Scientist: Our target is a leucine-rich repeat domain-containing protein from Bacteroidota, possibly a single domain of it: MKKVFFLAASLAALAFTSCSKNDDNENKNDVPATDYQLNADGLTLVKWTNTNTTTLDMQADSKLQRVNTIGFEAFKSLNLTSIVFPNSLKEIGESAFSGTKLKGGVKFNTTSNVVFGKEAFYFSDIESVQLPYTTEISRSMFSHCYYLKEVTFGKVGVISNGAFHSCHALTQIDLKGSGVREIGEAAFASCTGLSNVYLPASVEKIGDLTFGYCKSLKSITIEALNPPTLAGDIFFGLNATQIPNIYVPAISVDDYKKAAIWSTYAAKIHPKP

The starting design is a 76-residue minibinder: MSFIEKLEILLVSMIEQGIDLEEFVKHVAKKGKSFGYEVKKIEIDGKDYLSAKNIKNPSDETLYLIKDGEAEKIEN

Modelled complex:
């Protein structure tokens, strides 16, 4: 496999677990406190320090179940293959699971809104995810997740720039019922296996390059009665035979064929069955 | 997103899909010009680079070494 290297500075954060933990908890499911560092109030997991950890159930641990925030780079590049998040989870920080081996997957125990930092799962081995509610699937959140083949979307407001860039194993994106309003630039660029896309009625904006180099794309179905605003060529890098069929509400076909940028795809725009 | 950010995303696609560097430049040169950048292939000491140069400020140039199916951004 060929790899692209962009040089980036990484910030290594070192934090101490003070004596704020209650060591008289005798829960057999607890991991050793030396495996991690919490902040002073015990609500932020600052760093996972045991590089041999492969599976982790934070909800089963008497201290980790209280965590509401997983910090910046907390599990970056670790050999973690699966994780169960605590019910209290509210936030996963920037690059928290970047470079992890998450083929065993992640499990969210809450349907409450979770805030994701950019690149939260960047370059991870994650194969599937059932997302919690979130206002934003963050910038590059799943970028270079080469093995990600299934995403179940919860409610989501925005899919940000590059969120699924180079997810080669995705074959479809189903956003029905998600409520998404905006899909960012290059959000699905180089999803080379992507064949079918369903966009909900709520979608209002689609960024430049969103399906750039998606060479397997066969169909996009869009429920929106008004054509979403396109910020550029969403099919950049595709030749004429690679432009997918675009299915829109029958009453909207003429509007789509005339709308800015959409008009360049007019021959591919059809009423939904 | 800046043009340089867009270019880097597209460059990843070039590498991953095996698109020839000269063909890639043809794909992106028009888009680059519309954002005020000249994008071209240059050769320095027998090595191929992708150059993105700001037309209004030519000292603002970003270079990417293209070698062995990889791209490396050249940092100052």
């Amino acid at each position: 496999m060929k790899k692209v290297f962009f040089l980036a500075a990484s910030l290594a954060a070192l934090a101490f677990t003070s004596c704020s933990k209650n060591d008289d908890n005798e829960n057999k499911n607890d991991v050793p406190a030396t495996d991690y560092q919490l902040n002073a109030d015990g609500l932020t997991l600052v760093k996972w320090t045991n590089t041999n950890t492969t599976t982790l159930d934070m909800q089963a641990d008497s201290k980790l179940q209280r965590v509401n925030t997983i910090g910046f780079e907390a599990f970056k590049s670790l050999n973690l293959t699966s994780i169960v998040f605590p019910n209290s989870l509210k936030e996963i920080g920037e690059s928290a699971f970047s470079g992890t081996k998450l083929k065993g997957g992640v499990k969210f125990n809450t349907t409450s809104n979770v805030v994701f930092g950019k690149e939260a799962f960047y370059f991870s081995d994650i194969e599937s995810v059932q997302l919690p509610y979130t206002t934003e699937i963050s910038r590059s959140m799943f970028s270079h997740c080469y093995y990600l083949k299934e995403v179940t979307f919860g409610k989501v407001g925005v899919i940000s720039n590059g969120a699924f860039h180079s997810c080669h194993a995705l074959t479809q994106i189903d956003l029905k019922g998600s409520g998404v309003r905006e899909i960012g630039e290059a959000a699905f660029a180089s999803c080379t296996g992507l064949s079918n896309v369903y966009l909900p009625a709520s979608v209002e904006k689609i960024g430049d390059l969103t399906f750039g180099y998606c060479k397997s794309l066969k169909s996009i179905t869009i429920e929106a009665l008004n054509p979403p605003t396109l910020a550029g060529d969403i099919f950049f890098g595709l030749n004429a035979t690679q432009i997918p069929n675009i299915y829109v509400p029958a009453i909207s076909v003429d509007d789509y064929k005339k709308a800015a940028i959409w008009s360049t795809y007019a021959a591919k725009i059809h009423p939904k069955p | 997103m800046s043009f340089i950010e867009k270019l880097e995303i597209l460059l990843v696609s070039m590498i991953e899909q095996g698109i020839d560097l000269e063909e890639f430049v043809k794909h992106v040169a028009k888009k680059g010009k519309s954002f005020g950048y000249e994008v071209k292939k240059i050769e320095i000491d027998g090595k191929d680079y992708l150059s993105a140069k700001n037309i209004k400020n030519p000292s603002d140039e970003t270079l990417y070494l293209i070698k062995d199916g990889e791209a490396e951004k050249i940092e100052n």

How does it sit?

Colleague: Every structure and binding effect we discuss is computed, not measured. The binder's first helix lays I9, L10 and V12 against the target, while E5 and K6 form salt bridges and S13, E16 and Q17 make hydrogen bonds. Its second helix brings H27, V28 and K31 around the target's F236. The target's side of the interface consists of loops.

Scientist: What does L11->F do? That first-helix leucine has no steady contact with the target.

Colleague: Predicted binding is reduced, so the starting design remains the incumbent, our best so far. Phenylalanine finds no lasting contact either. Its ring may disturb the binder's own packing.

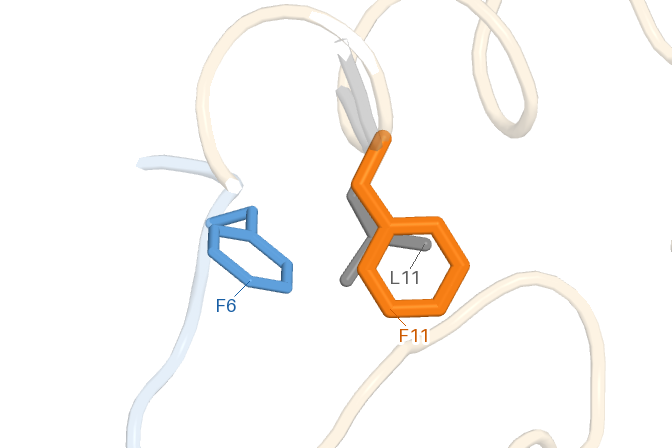
L11->F near target F6, with the old side chain gray, the new one orange and target residues blue. Only one of the repeated predictions is pictured each time, with dashes for its possible hydrogen bonds; the text goes by what most predictions agree on, which may be fewer bonds.

Scientist: And I9->D? This first-helix isoleucine rests on target H165 and A186, and its backbone hydrogen-bonds to that histidine.

Colleague: It is predicted to weaken binding greatly and is dropped. The mutant cannot be placed reliably on the target, so its contacts are unknown. Plausibly, burying a charge where a hydrophobic side chain sat costs too much.

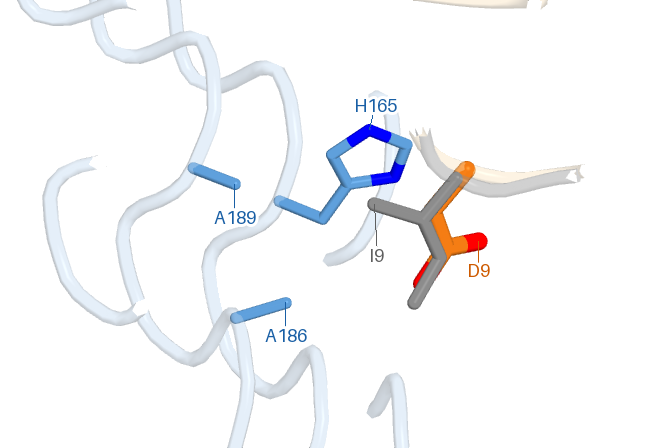
I9->D laid onto the earlier design's pose, with target H165, A186 and A189.

Scientist: In the second helix, H27 hydrogen-bonds to target Y213 and lies against both Y213 and F236. What about H27->L?

Colleague: That is expected to reduce affinity, so histidine stays. Leucine only grazes the two rings, and its side chain cannot hydrogen-bond, which probably contributes to the loss.

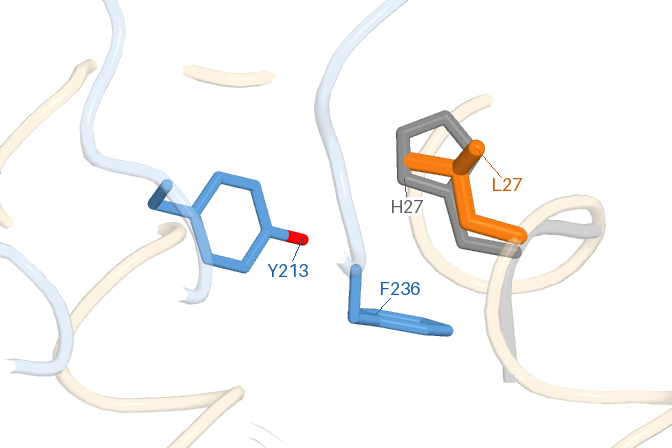
H27->L beside target Y213 and F236.

Scientist: And H27->Q, replacing the same histidine?

Colleague: Predicted binding is improved, and this mutant becomes the incumbent. Glutamine keeps the hydrogen bond to target Y213 without histidine's packing against the rings. Taken with leucine, this suggests that a polar partner for the tyrosine matters more here than hydrophobic contact.

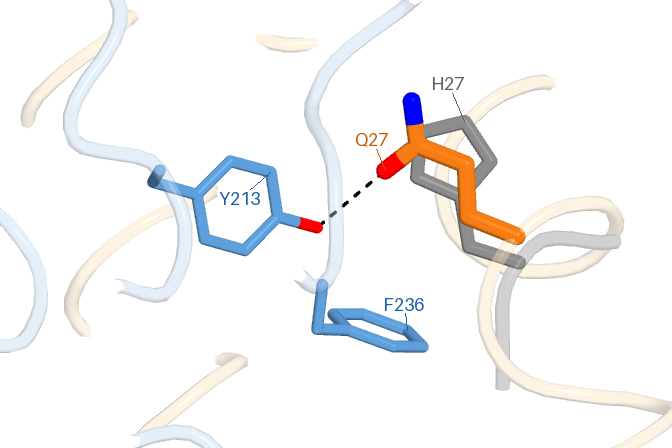
H27->Q beside target Y213 and F236.

Scientist: One turn along, K31 forms a salt bridge with target D208 and leans on L209 and F236. How does K31->T fare?

Colleague: Predicted binding is sharply reduced, and lysine is kept. Threonine merely brushes target F236. It seems to lack both things lysine offers: a positive tip for the aspartate and a long hydrocarbon stem for the hydrophobic neighbours.

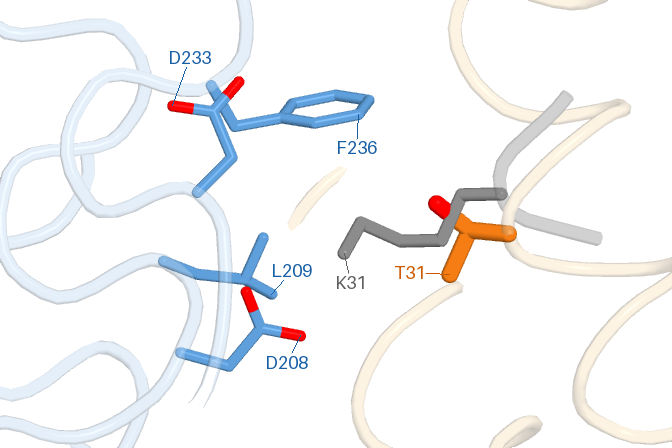
K31->T with target D208, L209, D233 and F236.

Scientist: Back in the first helix, S13 hydrogen-bonds to target S190 and touches Y213. What happens with S13->A?

Colleague: It is expected to enhance affinity, so the incumbent now carries H27->Q + S13->A. Alanine gives up the hydrogen bond but still meets target Y213. Perhaps that bond never repaid the cost of stripping water from serine's hydroxyl, and alanine also favors a helix.

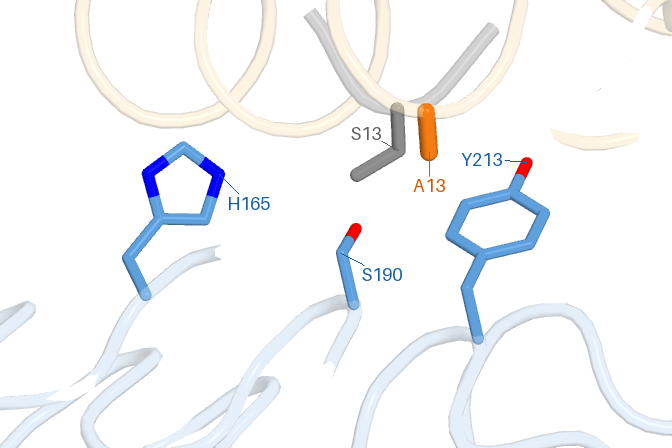
S13->A among target H165, S190 and Y213.

Scientist: What about K33->L, at a second-helix lysine with no stable target contact?

Colleague: Predicted binding is essentially unchanged, and the incumbent stands. Leucine does not engage the target either, so its hydrophobic surface presumably goes unused.

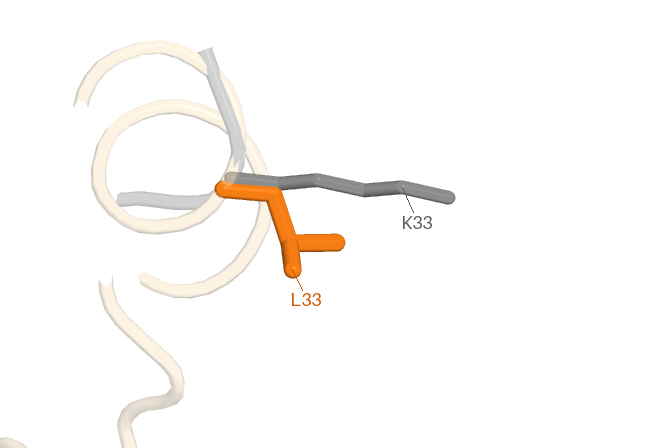
K33->L, with no target residue close enough to be drawn.

Scientist: E8, in the first helix, also lacks a steady partner on the target. What does E8->K do?

Colleague: The mutation is predicted to weaken binding and is left behind. Lysine gains no partner, so direct contacts don't explain this. Reversing the charge might upset electrostatics within the binder.

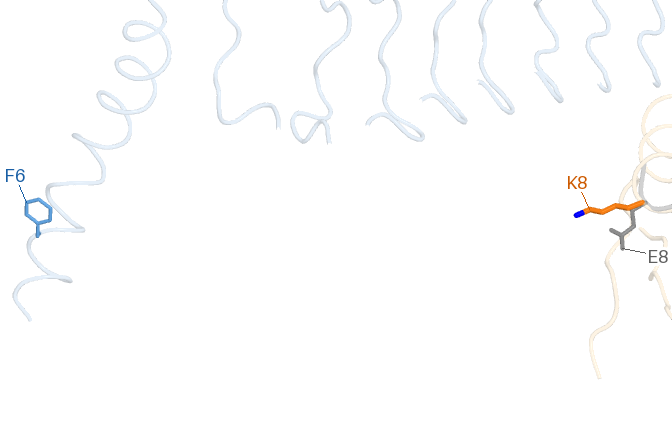
E8->K near target F6.

Scientist: And E72->M? That glutamate sits on the binder's fourth strand, with no persistent target contact.

Colleague: Expected affinity stays about the same, so the mutation is not adopted. Methionine makes no lasting contact either, consistent with a position outside the interface.

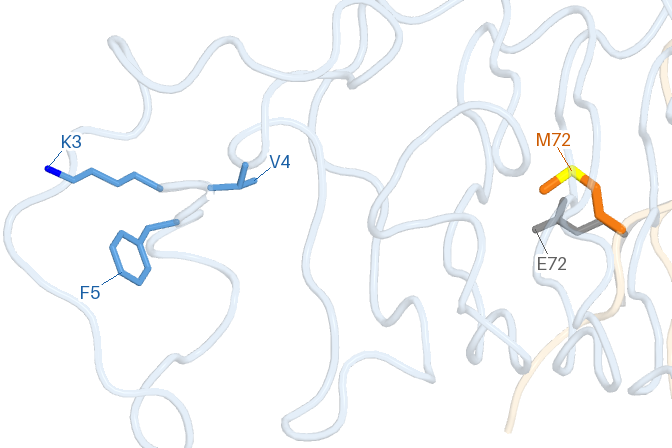
E72->M with target K3, V4 and F5.

Scientist: In the incumbent, I9 still rests on target H165 and A186. What about I9->V?

Colleague: Predicted binding is about level, and isoleucine stays. Valine touches the same two residues. Set beside aspartate, this suggests that the site needs hydrophobic character but tolerates one carbon fewer.

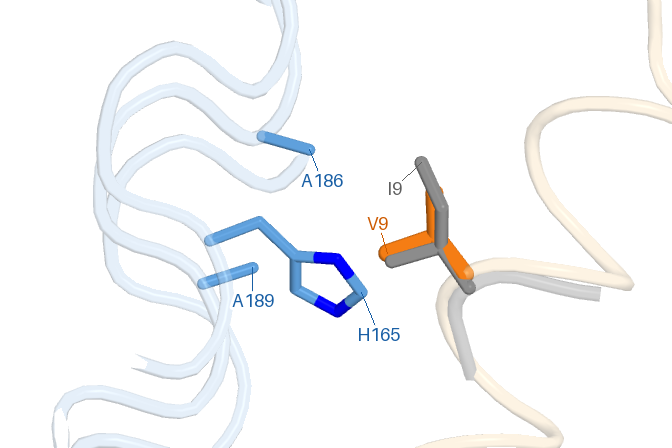
I9->V with target H165, A186 and A189.

Scientist: K6, in the first helix, forms salt bridges with target E185 and D208 and lies along L209. How does K6->H do?

Colleague: It is expected to reduce affinity substantially and is rejected. Histidine hydrogen-bonds to target E185 and still touches L209, but the salt bridges vanish. Elsewhere, binder M1 loses its backbone hydrogen bond to target E185, while binder Q27 gains contact with target F236. A shorter, mostly neutral side chain probably cannot satisfy this acidic pair.

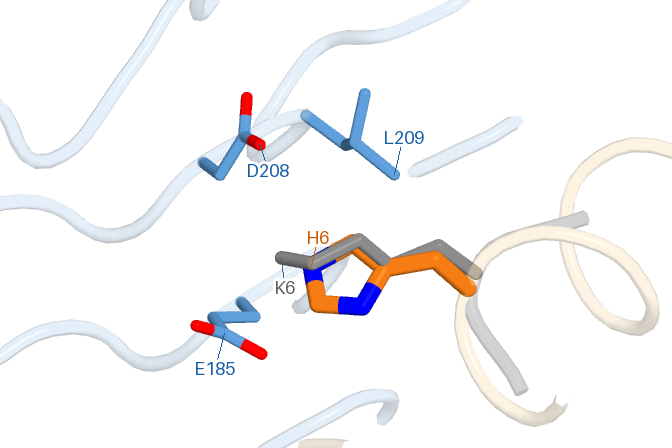
K6->H facing target E185, D208 and L209.

Scientist: What of L11->W, at the first-helix leucine without a steady target contact?

Colleague: Predicted binding is greatly reduced, so leucine remains. Tryptophan makes no stable contact, and the interface offers no direct explanation. Since phenylalanine also loses ground, bulky rings may crowd the binder's fold and shift this helix.

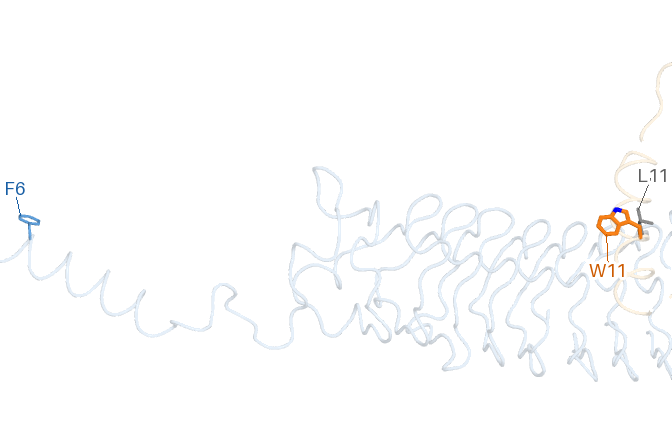
L11->W near target F6.

Scientist: And N54->P? The asparagine is on the binder's second strand and has no regular contact with the target.

Colleague: That leaves predicted binding effectively unchanged, and the incumbent holds. Proline makes no steady contact either, and its rigid backbone appears to be tolerated there.

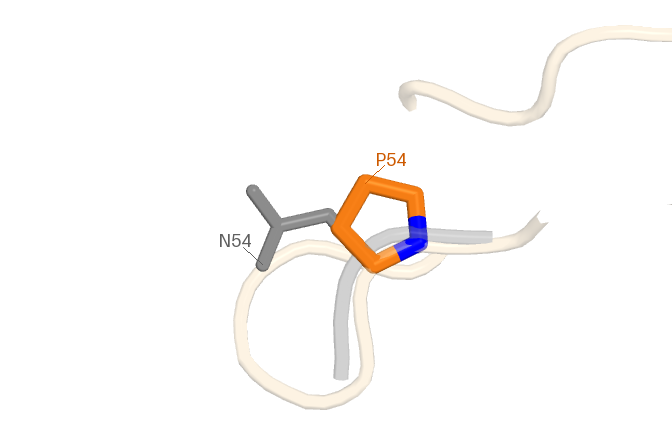
N54->P, with no target residue near enough to show.

Scientist: L10, in the first helix, nestles against target L209, Y213 and F236. What does L10->V do?

Colleague: It is predicted to weaken binding severely, so leucine is retained. Valine touches the same residues, but binder K31 loses its contact with target L209. The shorter, beta-branched side chain probably fills this hydrophobic patch less well, and it suits a helix less too.

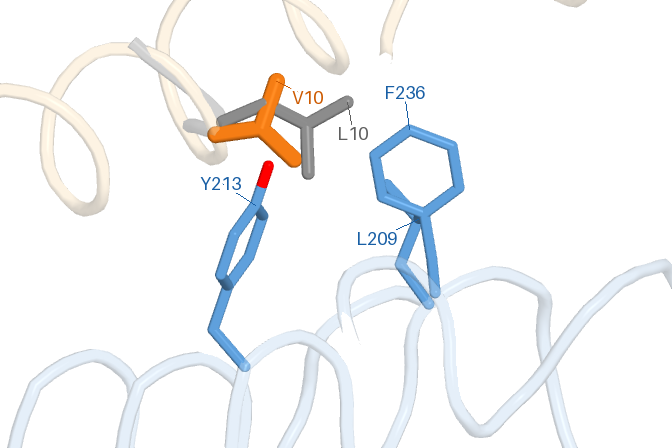
L10->V against target L209, Y213 and F236.

Scientist: Which design comes out best overall?

Colleague: The one carrying H27->Q + S13->A. Its predicted binding is much improved over the start, and its interface is modelled with confidence. Its sequence is: MSFIEKLEILLVAMIEQGIDLEEFVKQVAKKGKSFGYEVKKIEIDGKDYLSAKNIKNPSDETLYLIKDGEAEKIEN

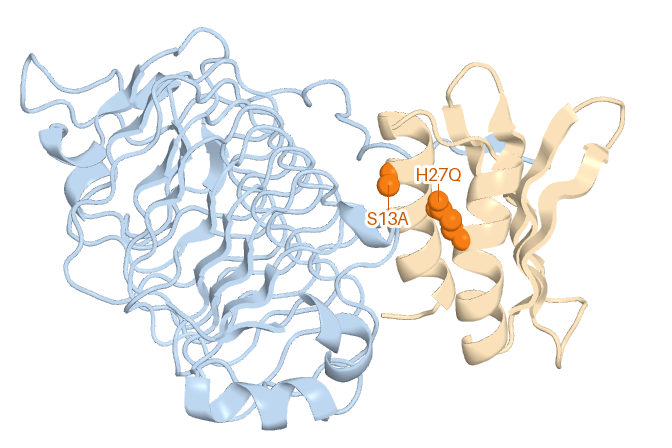
The whole final complex, with the target pale blue, the binder pale orange and the side chains changed by H27->Q + S13->A as orange spheres.

Scientist: So what does this target want from a binder?

Colleague: The predictions favor two helices presenting a hydrophobic centre flanked by long, positive side chains. Binder position 10 prefers leucine against target L209, Y213 and F236, while position 9 takes isoleucine or valine against target H165 and A186. Lysine at binder position 6 pairs with target E185 and D208, and lysine at 31 shares that aspartate. Around target Y213, the favored binder residues are a small, nonpolar alanine at 13 and a hydrogen-bonding glutamine at 27. Binder E5 also pairs with target R139, and binder E16 with target S166 and H168, though no mutant tests their importance.

On the binder, the predictions argue against shorter, uncharged replacements for either interface lysine, aspartate at 9, valine at 10 and leucine at 27. They also disfavor lysine at 8 and aromatic bulk at 11, even though neither position steadily touches the target.